Variants of a nanobody against a phasin domain-containing protein

The target is a phasin domain-containing protein from Desulfosarcina, and the sequence shown may be only one domain of it. The binder is a nanobody, a single antibody domain whose loops CDR1, CDR2 and CDR3 usually do most of the touching. Every structure and every outcome below is a likely but unverified prediction from a structural model; nothing has been measured.

Target sequence: MEMNNFVNQMIKFNQSLFDSTFETSVQFQDQVEKAANTMMDQAEWLPGEGRKIYDTAVEAYKAGRSNFKTYIDDGFQQAGNLFK

The target's sequence is rich in charged residues, both acidic (Glu, Asp) and basic (Lys, Arg), with a few aromatic and aliphatic residues among them. A binder for such a surface has to satisfy charges as well as cover greasy patches.

Starting nanobody sequence: QVQLQESGGGLVQAGGSLRLSCAASERNRYFSRFGWFRQGPGKEREFAAAILTSDGSTYYADSVKGRFTISRDNDKNTVYLQMNSLKPDDTAVYYCAAGYTSSTYYIPRAERYLYWGQGTQVTVSS

Predicted starting complex, target first:
């Protein structure tokens, strides 16, 4: 078995493992957000700015989560290209 | 780089139907909310429909409720807007938009959508 082929298969295996773990984590985090949104919907109006702050923080977190996945995907693609 | 790409617009007779598509980037952006907005001639951009990816909940402006249906292809990161019983007043550029939150408080608010397509023209003739 050629070394580059073996390394490339290991890269793809690790990428698949990361993808599965990440997707599972996303599903869990999205359920946590849904529960948190339900709690925030029941909260009093005090302070009115609190809901906007919460929504903005969730948006920023999820944008960062997506950017992290893209960064990792790009890393796997670059590694795969090196061992073709 | 364009994150969202609309297609399916065109010219149709009143009473007819069109299906718009919006494909999101393959770079795994994990959007939680997709929306369709439209801007008619001389009008402000207005909310038409939205779908949440967490549970598939759909939301519609009163002007399109019962005639438009938003849906999503789970595996292809693609959102559809089925437009039935079209009227001349539906003539507009239709924009696909996306955001990361599942909060319902801001669904009709264009400023809460982070990514936008370039738009597709829908023209309904009388």
């Amino acid at each position: 078995m050629e070394m580059n082929n073996f390394v490339n298969q290991m890269i793809k295996f690790n990428q698949s493992l990361f993808d599965s773990t990440f997707e599972t984590s996303v599903q869990f985090q999205d359920q946590v957000e849904k529960a948190a949104n339900t709690m925030m919907d029941q909260a009093e109006w005090l302070p009115g700015e609190g809901r906007k702050i919460y929504d903005t923080a969730v948006e920023a977190y999820k944008a960062g989560r997506s950017n992290f996945k893209t960064y990792i995907d790009d890393g796997f693609q670059q590694a795969g290209n090196l061992f073709k | 780089q364009v994150q969202l790409q609309e297609s399916g617009g065109g010219l149709v007779q009143a009473g007819g139907s069109l299906r718009l598509s919006c494909a999101a980037s393959e770079r795994n952006r994990y959007f939680s909310r997709f929306g369709w907005f439209r801007q008619g001639p001389g009008k402000e951009r207005e909310f038409a429909a939205a779908i949440l990816t967490s549970d598939g909940s759909t939301y519609y402006a009163d002007s399109v409720k019962g005639r438009f249906t938003i849906s999503r292809d789970n595996d292809k990161n693609t959102v559809y807007l089925q437009m039935n019983s079209l009227k001349p007043d539906d003539t507009a550029v239709y924009y696909c938009a996306a955001g990361y939150t599942s909060s319902t408080y801001y669904i009709p608010r264009a400023e809460r959508y982070l990514y936008w397509g370039q738009g597709t023209q829908v023209t309904v003739s009388s």

The starting design has no reliable placement on the target: the model cannot say with confidence which residues meet. Its CDR1 carries a run of charged and aromatic residues (Glu26 to Arg33), and its long CDR3 is rich in tyrosine. Residues are numbered sequentially along each chain, not by an antibody scheme. In each problem the parent is the best design so far, and a variant replaces it only if it ranks better.

1. The first variant combines p.Arg33Leu in CDR1 with p.Tyr105Phe in CDR3. One substitution removes a positive charge, the other only a hydroxyl group. No contacts can be assigned to either residue in the parent. Does a greasier pair of loops help?
Prediction: the variant ranks worse, and the starting design remains the parent. The new residues have no dependable contacts either, so the structure offers no explanation, and the two effects cannot be separated.

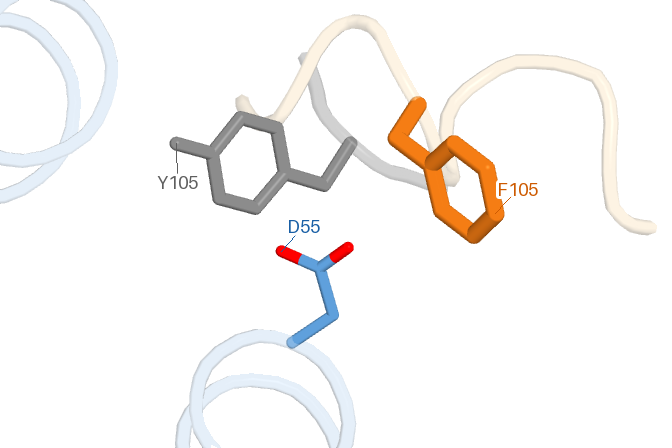
Close-up of p.Tyr105Phe, with the old binder laid onto the new pose: old side chain gray, new one orange, target residue Asp55 blue. The close-ups each come from a single predicted structure, whose polar contacts are dashed; the text goes by what most predictions agree on, which may be fewer bonds.

2. Here a single substitution, p.Phe31Leu, changes CDR1. The parent's Phe31 is a large aromatic side chain with no assignable contact; leucine is smaller and still hydrophobic. What does trimming it do?
Prediction: the variant is expected to be a far stronger binder, and it becomes the parent with Leu31 carried forward. The nanobody now has a confident placement, with CDR1 and CDR3 both against the target's helices. Leu31 itself makes no lasting contact with the target, so its benefit is probably indirect, and the contacts do not show how it arises.

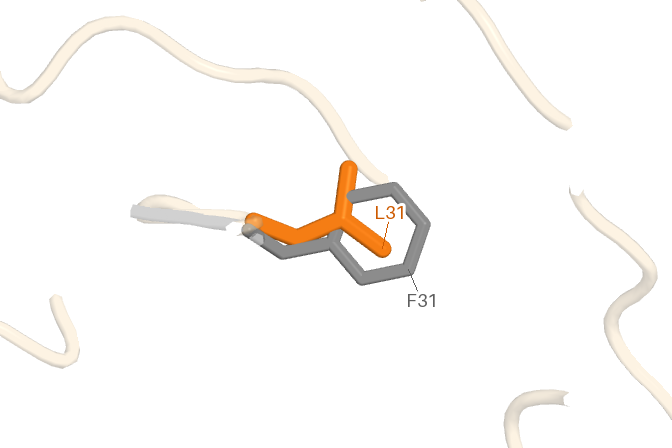
Close-up of p.Phe31Leu, with no target residue close enough to be drawn.

3. Next door in CDR1, the parent's Tyr30 lies against target residues Phe22, Glu23 and Val26 and hydrogen-bonds to Glu23. The substitution p.Tyr30Ala cuts the side chain back to a methyl group. How much depends on that tyrosine?
Prediction: the variant is much less likely to bind, by the model, and the parent is kept. The confident placement disappears, so no contacts can be given for Ala30. The likely reason is the loss of the aromatic ring, which covers Phe22 and Val26 in the parent.

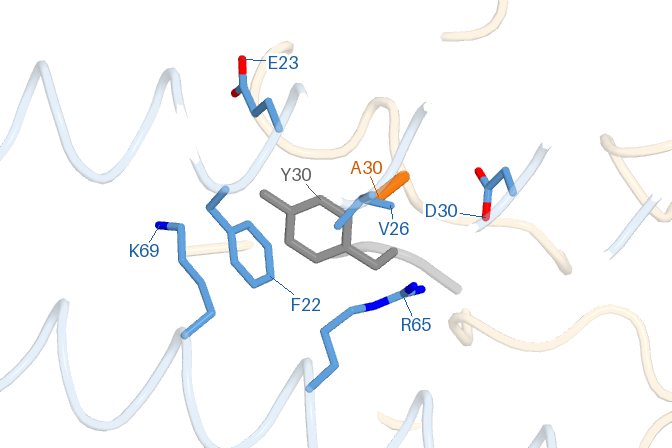
Close-up of p.Tyr30Ala, with target residues Phe22, Glu23, Val26, Asp30, Arg65 and Lys69.

4. Two CDR3 residues become acidic together: p.Ser102Asp and p.Tyr105Asp. In the parent, the backbone of Ser102 hydrogen-bonds to target Glu33, while the ring of Tyr105 rests on target Arg51. Do two negative charges suit this spot?
Prediction: affinity is much lower, and the parent stands. Neither aspartate has a trustworthy position. An acid at 102 would sit near the like-charged Glu33, which probably hurts, but the variant does not reveal how much each substitution contributes.

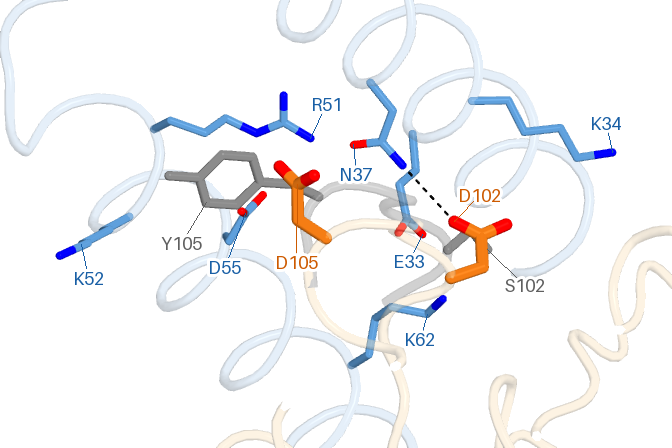
Close-up of p.Ser102Asp and p.Tyr105Asp, with target residues Glu33, Lys34, Asn37, Arg51, Lys52, Asp55 and Lys62.

5. This variant joins p.Ser102Glu to p.Tyr106Phe. Ser102 again offers its backbone to target Glu33. Tyr106 lies over target Lys52 and Asp55, and phenylalanine would keep its ring but lose its hydroxyl. Is a longer acid, paired with a milder change, tolerated?
Prediction: the variant is a much poorer predicted binder, and the parent is unchanged. The pose is lost, so neither new residue can be assigned a contact. Repulsion between Glu102 and Glu33 is again a plausible cause, though the share owed to Phe106 is unknown.

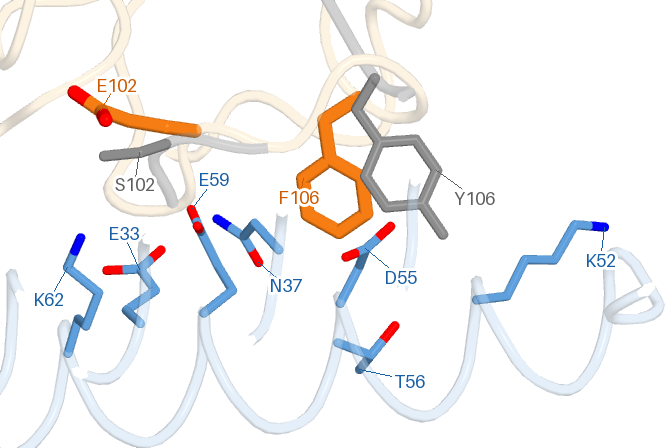
Close-up of p.Tyr106Phe and p.Ser102Glu, with target residues Glu33, Asn37, Lys52, Asp55, Thr56, Glu59 and Lys62.

6. Now position 106 changes alone, by p.Tyr106Leu. The parent's Tyr106 covers target Lys52 and Asp55. Can a branched aliphatic side chain do the work of the aromatic one?
Prediction: the variant ranks worse, though the placement survives, and the parent stays. Leu106 still touches Asp55 but no longer Lys52, while Tyr30 gains contact with target Lys69. The smaller side chain probably covers less of the surface around Lys52, and the gain at Tyr30 does not make up for it.

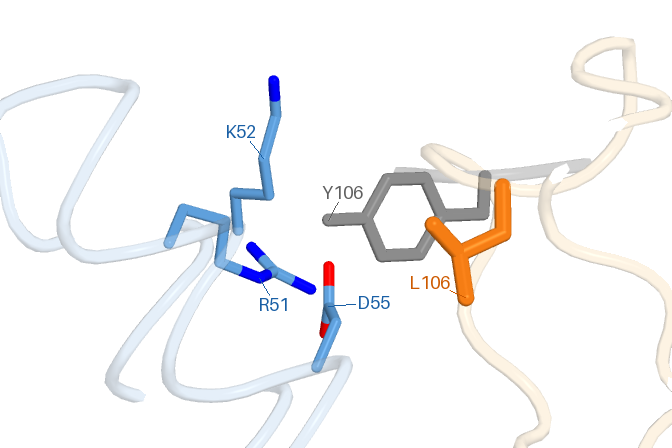
Close-up of p.Tyr106Leu, with target residues Arg51, Lys52 and Asp55.

7. Two more CDR3 positions lose polarity: p.Thr101Val and p.Arg109Leu. Thr101 lies against target Val58 and Glu59 and hydrogen-bonds to Glu59 through both its side chain and its backbone. Arg109 sits close to target Lys52, a pairing of like charges. Does relieving that repulsion outweigh the loss of a hydroxyl?
Prediction: the variant is expected to be a far weaker binder, so the parent holds. No reliable contacts remain at either position. Valine nearly matches threonine in size but cannot make the side-chain hydrogen bond, which may be part of the cost; the effect of Leu109 is not isolated.

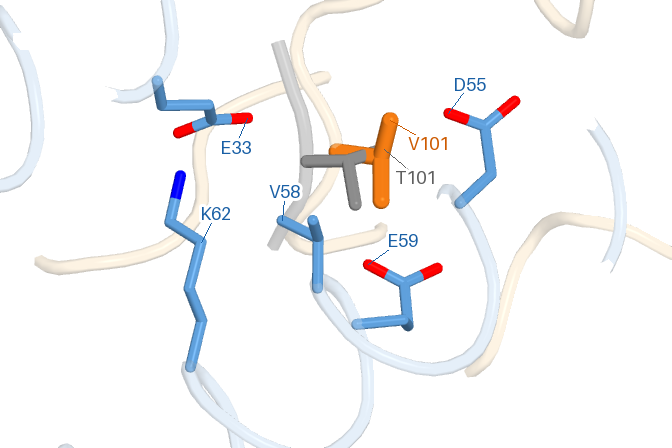
Close-up of p.Thr101Val, with target residues Glu33, Asp55, Val58, Glu59 and Lys62.

8. Near the end of CDR3, the parent's Leu114 rests on target Glu59. The substitution p.Leu114Trp puts a much larger aromatic side chain there. Does more surface mean a better fit?
Prediction: by the model, this variant is much less likely to bind, and the parent is retained. Trp114 touches both Glu59 and Ala63, but nearby contacts vanish: the backbone hydrogen bonds from Tyr100 and Thr101 to Glu59, and Thr101's contact with Val58. The bulky ring probably crowds its neighbors out of place.

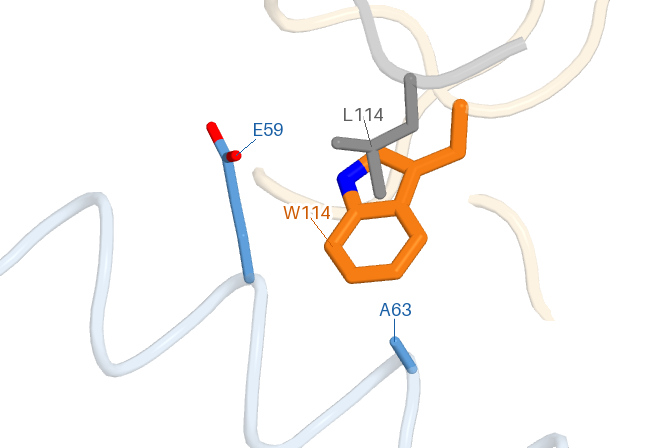
Close-up of p.Leu114Trp, with target residues Glu59 and Ala63.

9. In the parent, Arg112 of CDR3 hydrogen-bonds to target Thr56. The substitution p.Arg112Tyr exchanges a flexible positive charge for an aromatic ring. Is that a fair trade?
Prediction: affinity is lower, and the parent is kept. Tyr112 lies on target Lys52. In CDR1, Asn28 gains a hydrogen bond to target Asp73 and Tyr30 reaches Ser66 and Lys69, but Arg29 loses its salt bridge with Glu23. With gains and losses on both sides, the contacts do not clearly explain the result.

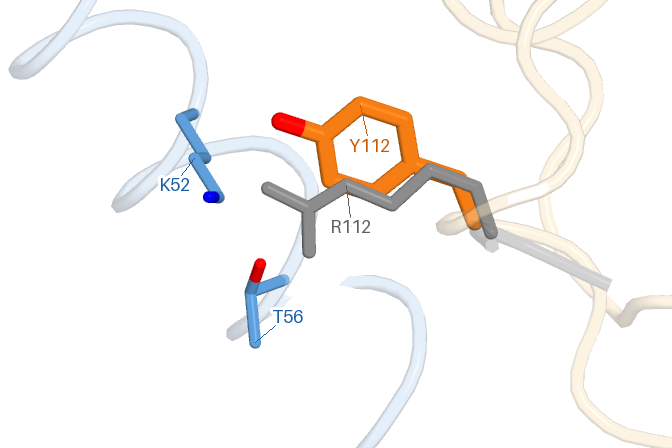
Close-up of p.Arg112Tyr, with target residues Lys52 and Thr56.

10. A CDR2 substitution, p.Asp55Asn, is paired with p.Tyr105Phe. The binder's own Asp55 has no lasting contact with the target, while Tyr105 lies on target Arg51. Both changes are small: one removes a charge, the other a hydroxyl. Do they pass unnoticed?
Prediction: they do not. The variant ranks much worse, and the parent remains. The model loses its confident placement, and the parent's few contacts at these positions do not account for so large a drop. Nor is it clear which substitution matters more.

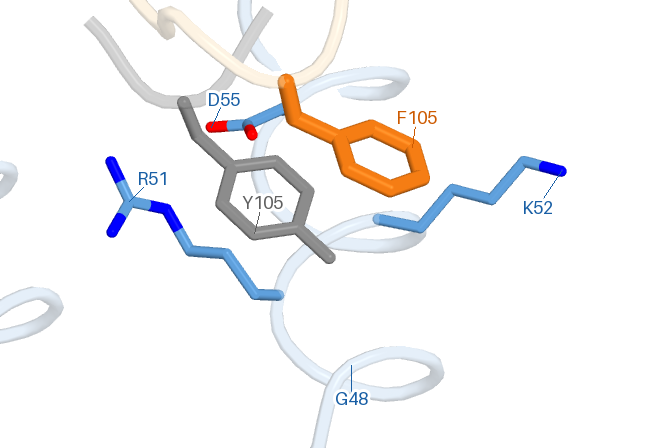
Close-up of p.Tyr105Phe, with target residues Gly48, Arg51, Lys52 and Asp55.

11. Both main loops change here, through p.Tyr30Leu in CDR1 and p.Tyr105Val in CDR3. Tyr30 covers target Phe22, Glu23 and Val26 and hydrogen-bonds to Glu23; Tyr105 covers target Arg51. Can aliphatic side chains stand in for two tyrosines?
Prediction: the variant is a much poorer predicted binder, and the parent does not change. Neither new residue is placed with confidence. Leucine is hydrophobic but has neither ring nor hydroxyl, which likely leaves the site around Phe22 and Glu23 poorly served. Val105 may add to the harm.

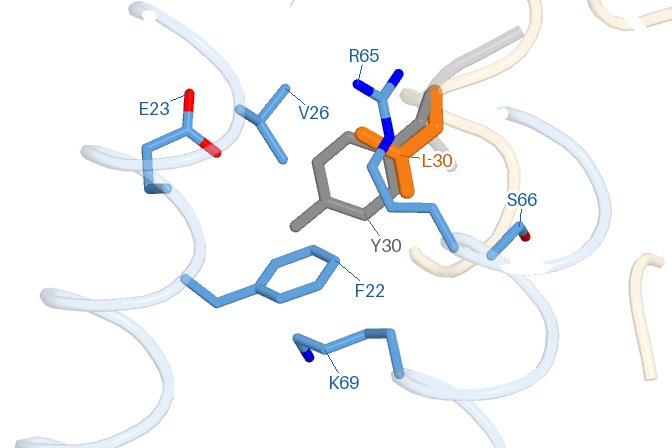
Close-up of p.Tyr30Leu, with target residues Phe22, Glu23, Val26, Arg65, Ser66 and Lys69.

12. The same CDR1 tyrosine, with the same contacts, becomes threonine in p.Tyr30Thr, alongside p.Tyr106His in CDR3. Tyr106 lies over target Lys52 and Asp55. Threonine keeps a hydroxyl and histidine keeps a ring; is either half enough?
Prediction: the variant is expected to bind far more weakly, and the parent stays in place. The pose is again lost. A small polar side chain at 30 cannot cover Phe22 and Val26 as a ring does, a likely part of the cost, while the contribution of His106 stays hidden.

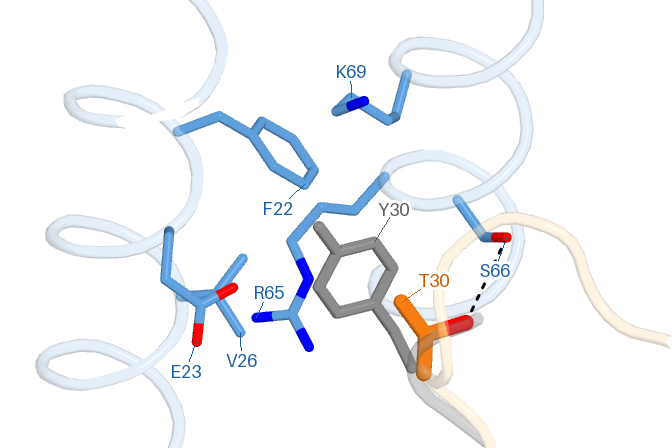
Close-up of p.Tyr30Thr, with target residues Phe22, Glu23, Val26, Arg65, Ser66 and Lys69.

13. The parent's Tyr100, in CDR3, lies against target Glu59, Lys62, Ala63 and Ser66, and its backbone hydrogen-bonds to Glu59 and Lys62. The substitution p.Tyr100Arg brings in a long positive side chain. Does the nearby Glu59 welcome it?
Prediction: the variant is much less likely to bind, by the model, so the parent is retained. Arg100 has no reliable position. The probable reason is the loss of the aromatic surface that covers several target residues at once; a possible attraction to Glu59 does not compensate.

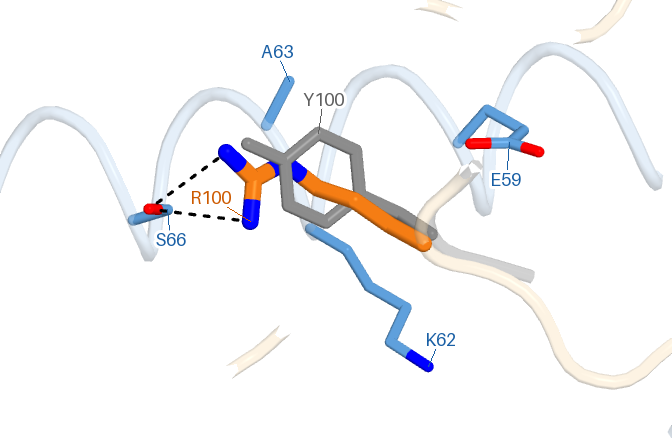
Close-up of p.Tyr100Arg, with target residues Glu59, Lys62, Ala63 and Ser66.

14. Two CDR3 positions beside target Glu59 change together: p.Gly99Ser and p.Leu114Thr. Gly99 makes only slight contact with Glu59, whereas Leu114 rests on it. Do small polar side chains belong next to this acid?
Prediction: affinity is higher, and both substitutions pass into the new parent. Ser99 still only grazes Glu59, but Thr114 hydrogen-bonds to it. Thr101 and Ser102 gain hydrogen bonds to target Glu33 and Asn37 respectively, and Arg112 now lies on target Asp55. In exchange, Arg33 loses a salt bridge with Glu59, and Thr101 loses its side-chain hydrogen bond there and its contact with Val58. The polar match at 114 probably helps, but the pair is not separated.

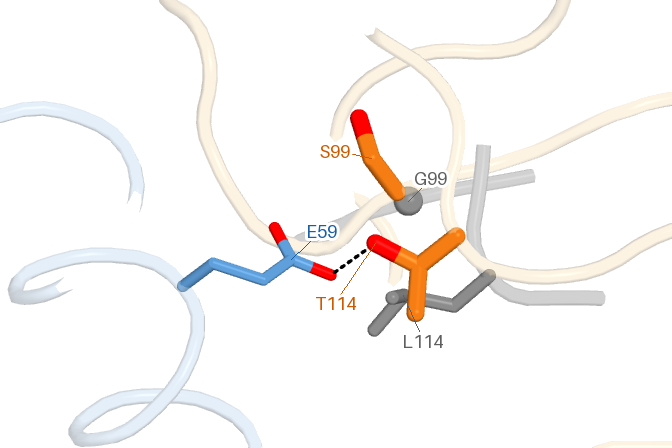
Close-up of p.Leu114Thr and p.Gly99Ser, with target residue Glu59.

15. Position 114 is tested again by p.Thr114Val. The parent's Thr114 hydrogen-bonds to target Glu59; valine has almost the same size but no hydroxyl. Is the hydrogen bond essential?
Prediction: the variant ranks about the same, and the parent is kept. Val114 simply rests on Glu59. Glu26 and Asn28 gain contacts with target Ser66 and Lys69, while Arg29 loses its salt bridge with Glu23 and Tyr100 its hydrogen bond to Ser66. The similar size of the two side chains may be why so little changes.

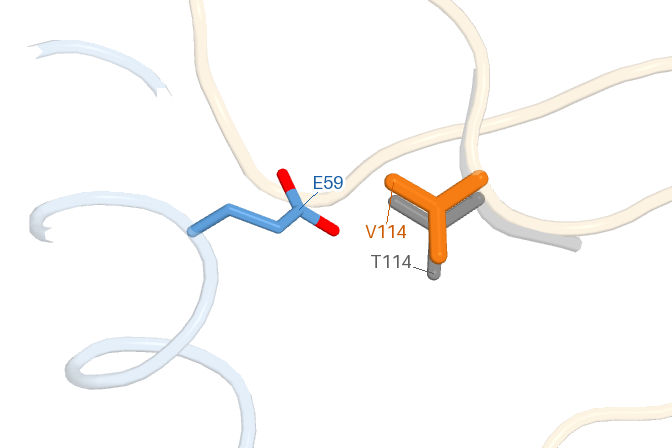
Close-up of p.Thr114Val, with target residue Glu59.

16. Late in CDR3, p.Arg112Ala is combined with p.Tyr113Trp. In the current parent, Arg112 lies on target Asp55 and forms a salt bridge with it, while Tyr113 has no lasting contact. What follows when a salt bridge is given up and a ring enlarged?
Prediction: the variant is expected to be a stronger binder and becomes the parent, carrying Ala112 and Trp113 forward. Neither new residue holds a steady contact with the target. In CDR1, Glu26 hydrogen-bonds to target Ser66, and Asn28 reaches Ser66's backbone and Lys69, while Arg29 loses its salt bridge with Glu23. Those CDR1 gains may contribute, but similar ones appear in the preceding variant without any improvement, so the cause remains open.

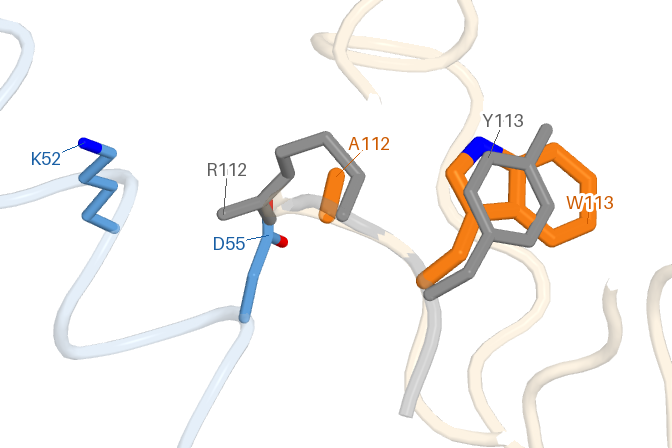
Close-up of p.Arg112Ala and p.Tyr113Trp, with target residues Lys52 and Asp55.

17. This variant pairs p.Tyr100Ser with p.Ser103Arg. Tyr100 covers target Glu59, Lys62, Ala63 and Ser66 and hydrogen-bonds to Ser66, with further backbone hydrogen bonds to Glu59 and Lys62. Ser103 hydrogen-bonds to target Arg51 and Asp55. Can a new positive charge near acidic residues pay for a lost ring?
Prediction: the variant ranks far worse, and the parent stays. Arg103 does form salt bridges with target Asp41 and Asp55, and it touches Asn37. Yet Ser100 keeps only Glu59 and a backbone hydrogen bond to Lys62, the whole pose shifts, and Arg27 loses its salt bridge with Asp74. The missing aromatic surface at 100 is the likelier cause, though Arg103 is not cleared.

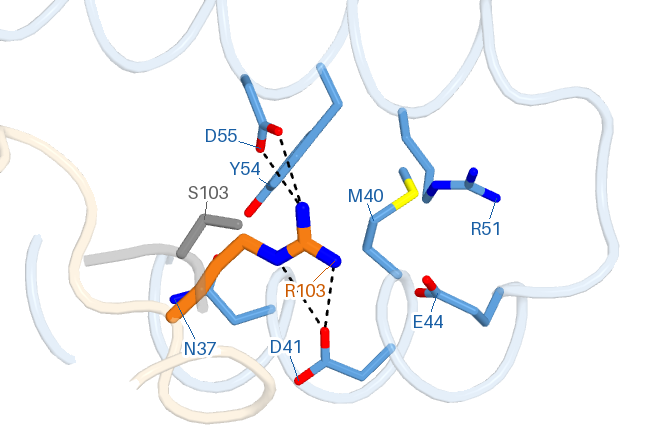
Close-up of p.Ser103Arg, with target residues Asn37, Met40, Asp41, Glu44, Arg51, Tyr54 and Asp55.

18. Two positions without lasting target contact change together: p.Arg33Lys in CDR1, which keeps the positive charge, and p.Ala110Pro in CDR3, which usually stiffens a backbone. Does either matter?
Prediction: predicted affinity is essentially unchanged, and the parent is kept. Lys33 and Pro110 also make no steady contact. Tyr106 loses a hydrogen bond to the backbone of target Gly48, apparently at little net cost. The conservative charge swap probably helps to keep the effect small.

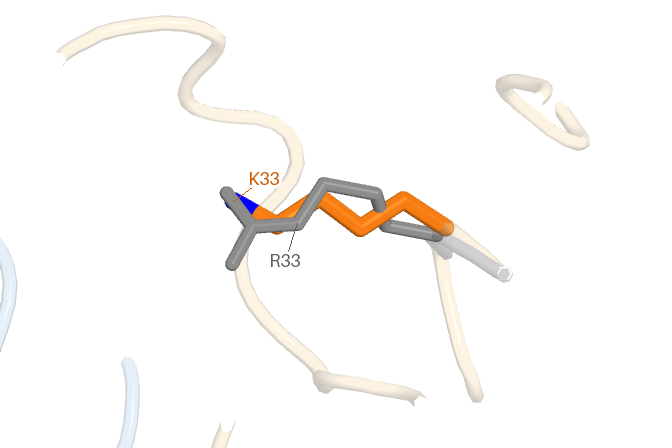
Close-up of p.Arg33Lys, with no target residue close enough to be drawn.

The best design overall is therefore the parent that stands after these comparisons. It carries p.Phe31Leu, p.Gly99Ser, p.Arg112Ala, p.Tyr113Trp and p.Leu114Thr, and it ranks far better than the starting design.

Final nanobody sequence: QVQLQESGGGLVQAGGSLRLSCAASERNRYLSRFGWFRQGPGKEREFAAAILTSDGSTYYADSVKGRFTISRDNDKNTVYLQMNSLKPDDTAVYYCAASYTSSTYYIPRAEAWTYWGQGTQVTVSS

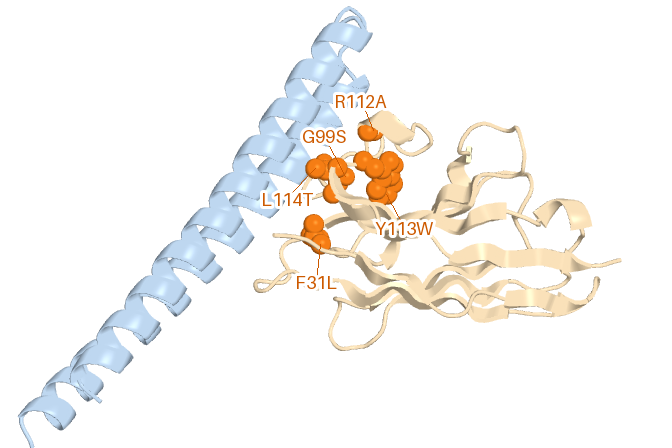
The whole final complex, with the target pale blue, the binder pale orange, and the side chains that differ from the start as orange spheres.

What does this target want from a binder? The predictions favor two anchoring tyrosines. Tyr30 in CDR1 covers Phe22, Glu23, Val26, Ser66 and Lys69 of the target, and alanine, leucine and threonine all fare far worse there, although only alanine is tested alone. Tyr100 in CDR3 covers Glu59, Lys62, Ala63 and Ser66; arginine alone is far worse, and so is serine in a pair. Both positions call for a large aromatic side chain.

Tyr106 also looks best left aromatic, since leucine alone ranks worse, while phenylalanine and histidine are tested only in pairs. Every variant that changes Tyr105, which lies on target Arg51, ranks worse, but always with a partner substitution, so its importance is suspected rather than isolated.

Around target Glu33 and Glu59, the predictions favor small side chains that can hydrogen-bond. Thr101 and Ser102 fill that role, and acids at 102 are best avoided, with the caution that they are tested only in pairs. At 114, a compact residue such as threonine or valine suits the model, and tryptophan does not.

Elsewhere in CDR1, Arg27 pairs with target Asp74, and Asn28 bonds with Ser66 and Thr70, contacts worth preserving even though neither residue is varied directly. Finally, contact is not everything. Leucine at 31 brings the largest gain without touching the target, and the pair that gives up Arg112's salt bridge still ranks better. The predictions favor protecting the aromatic anchors first, matching polarity around the glutamates, and not assuming that an added charge or a bigger side chain will help.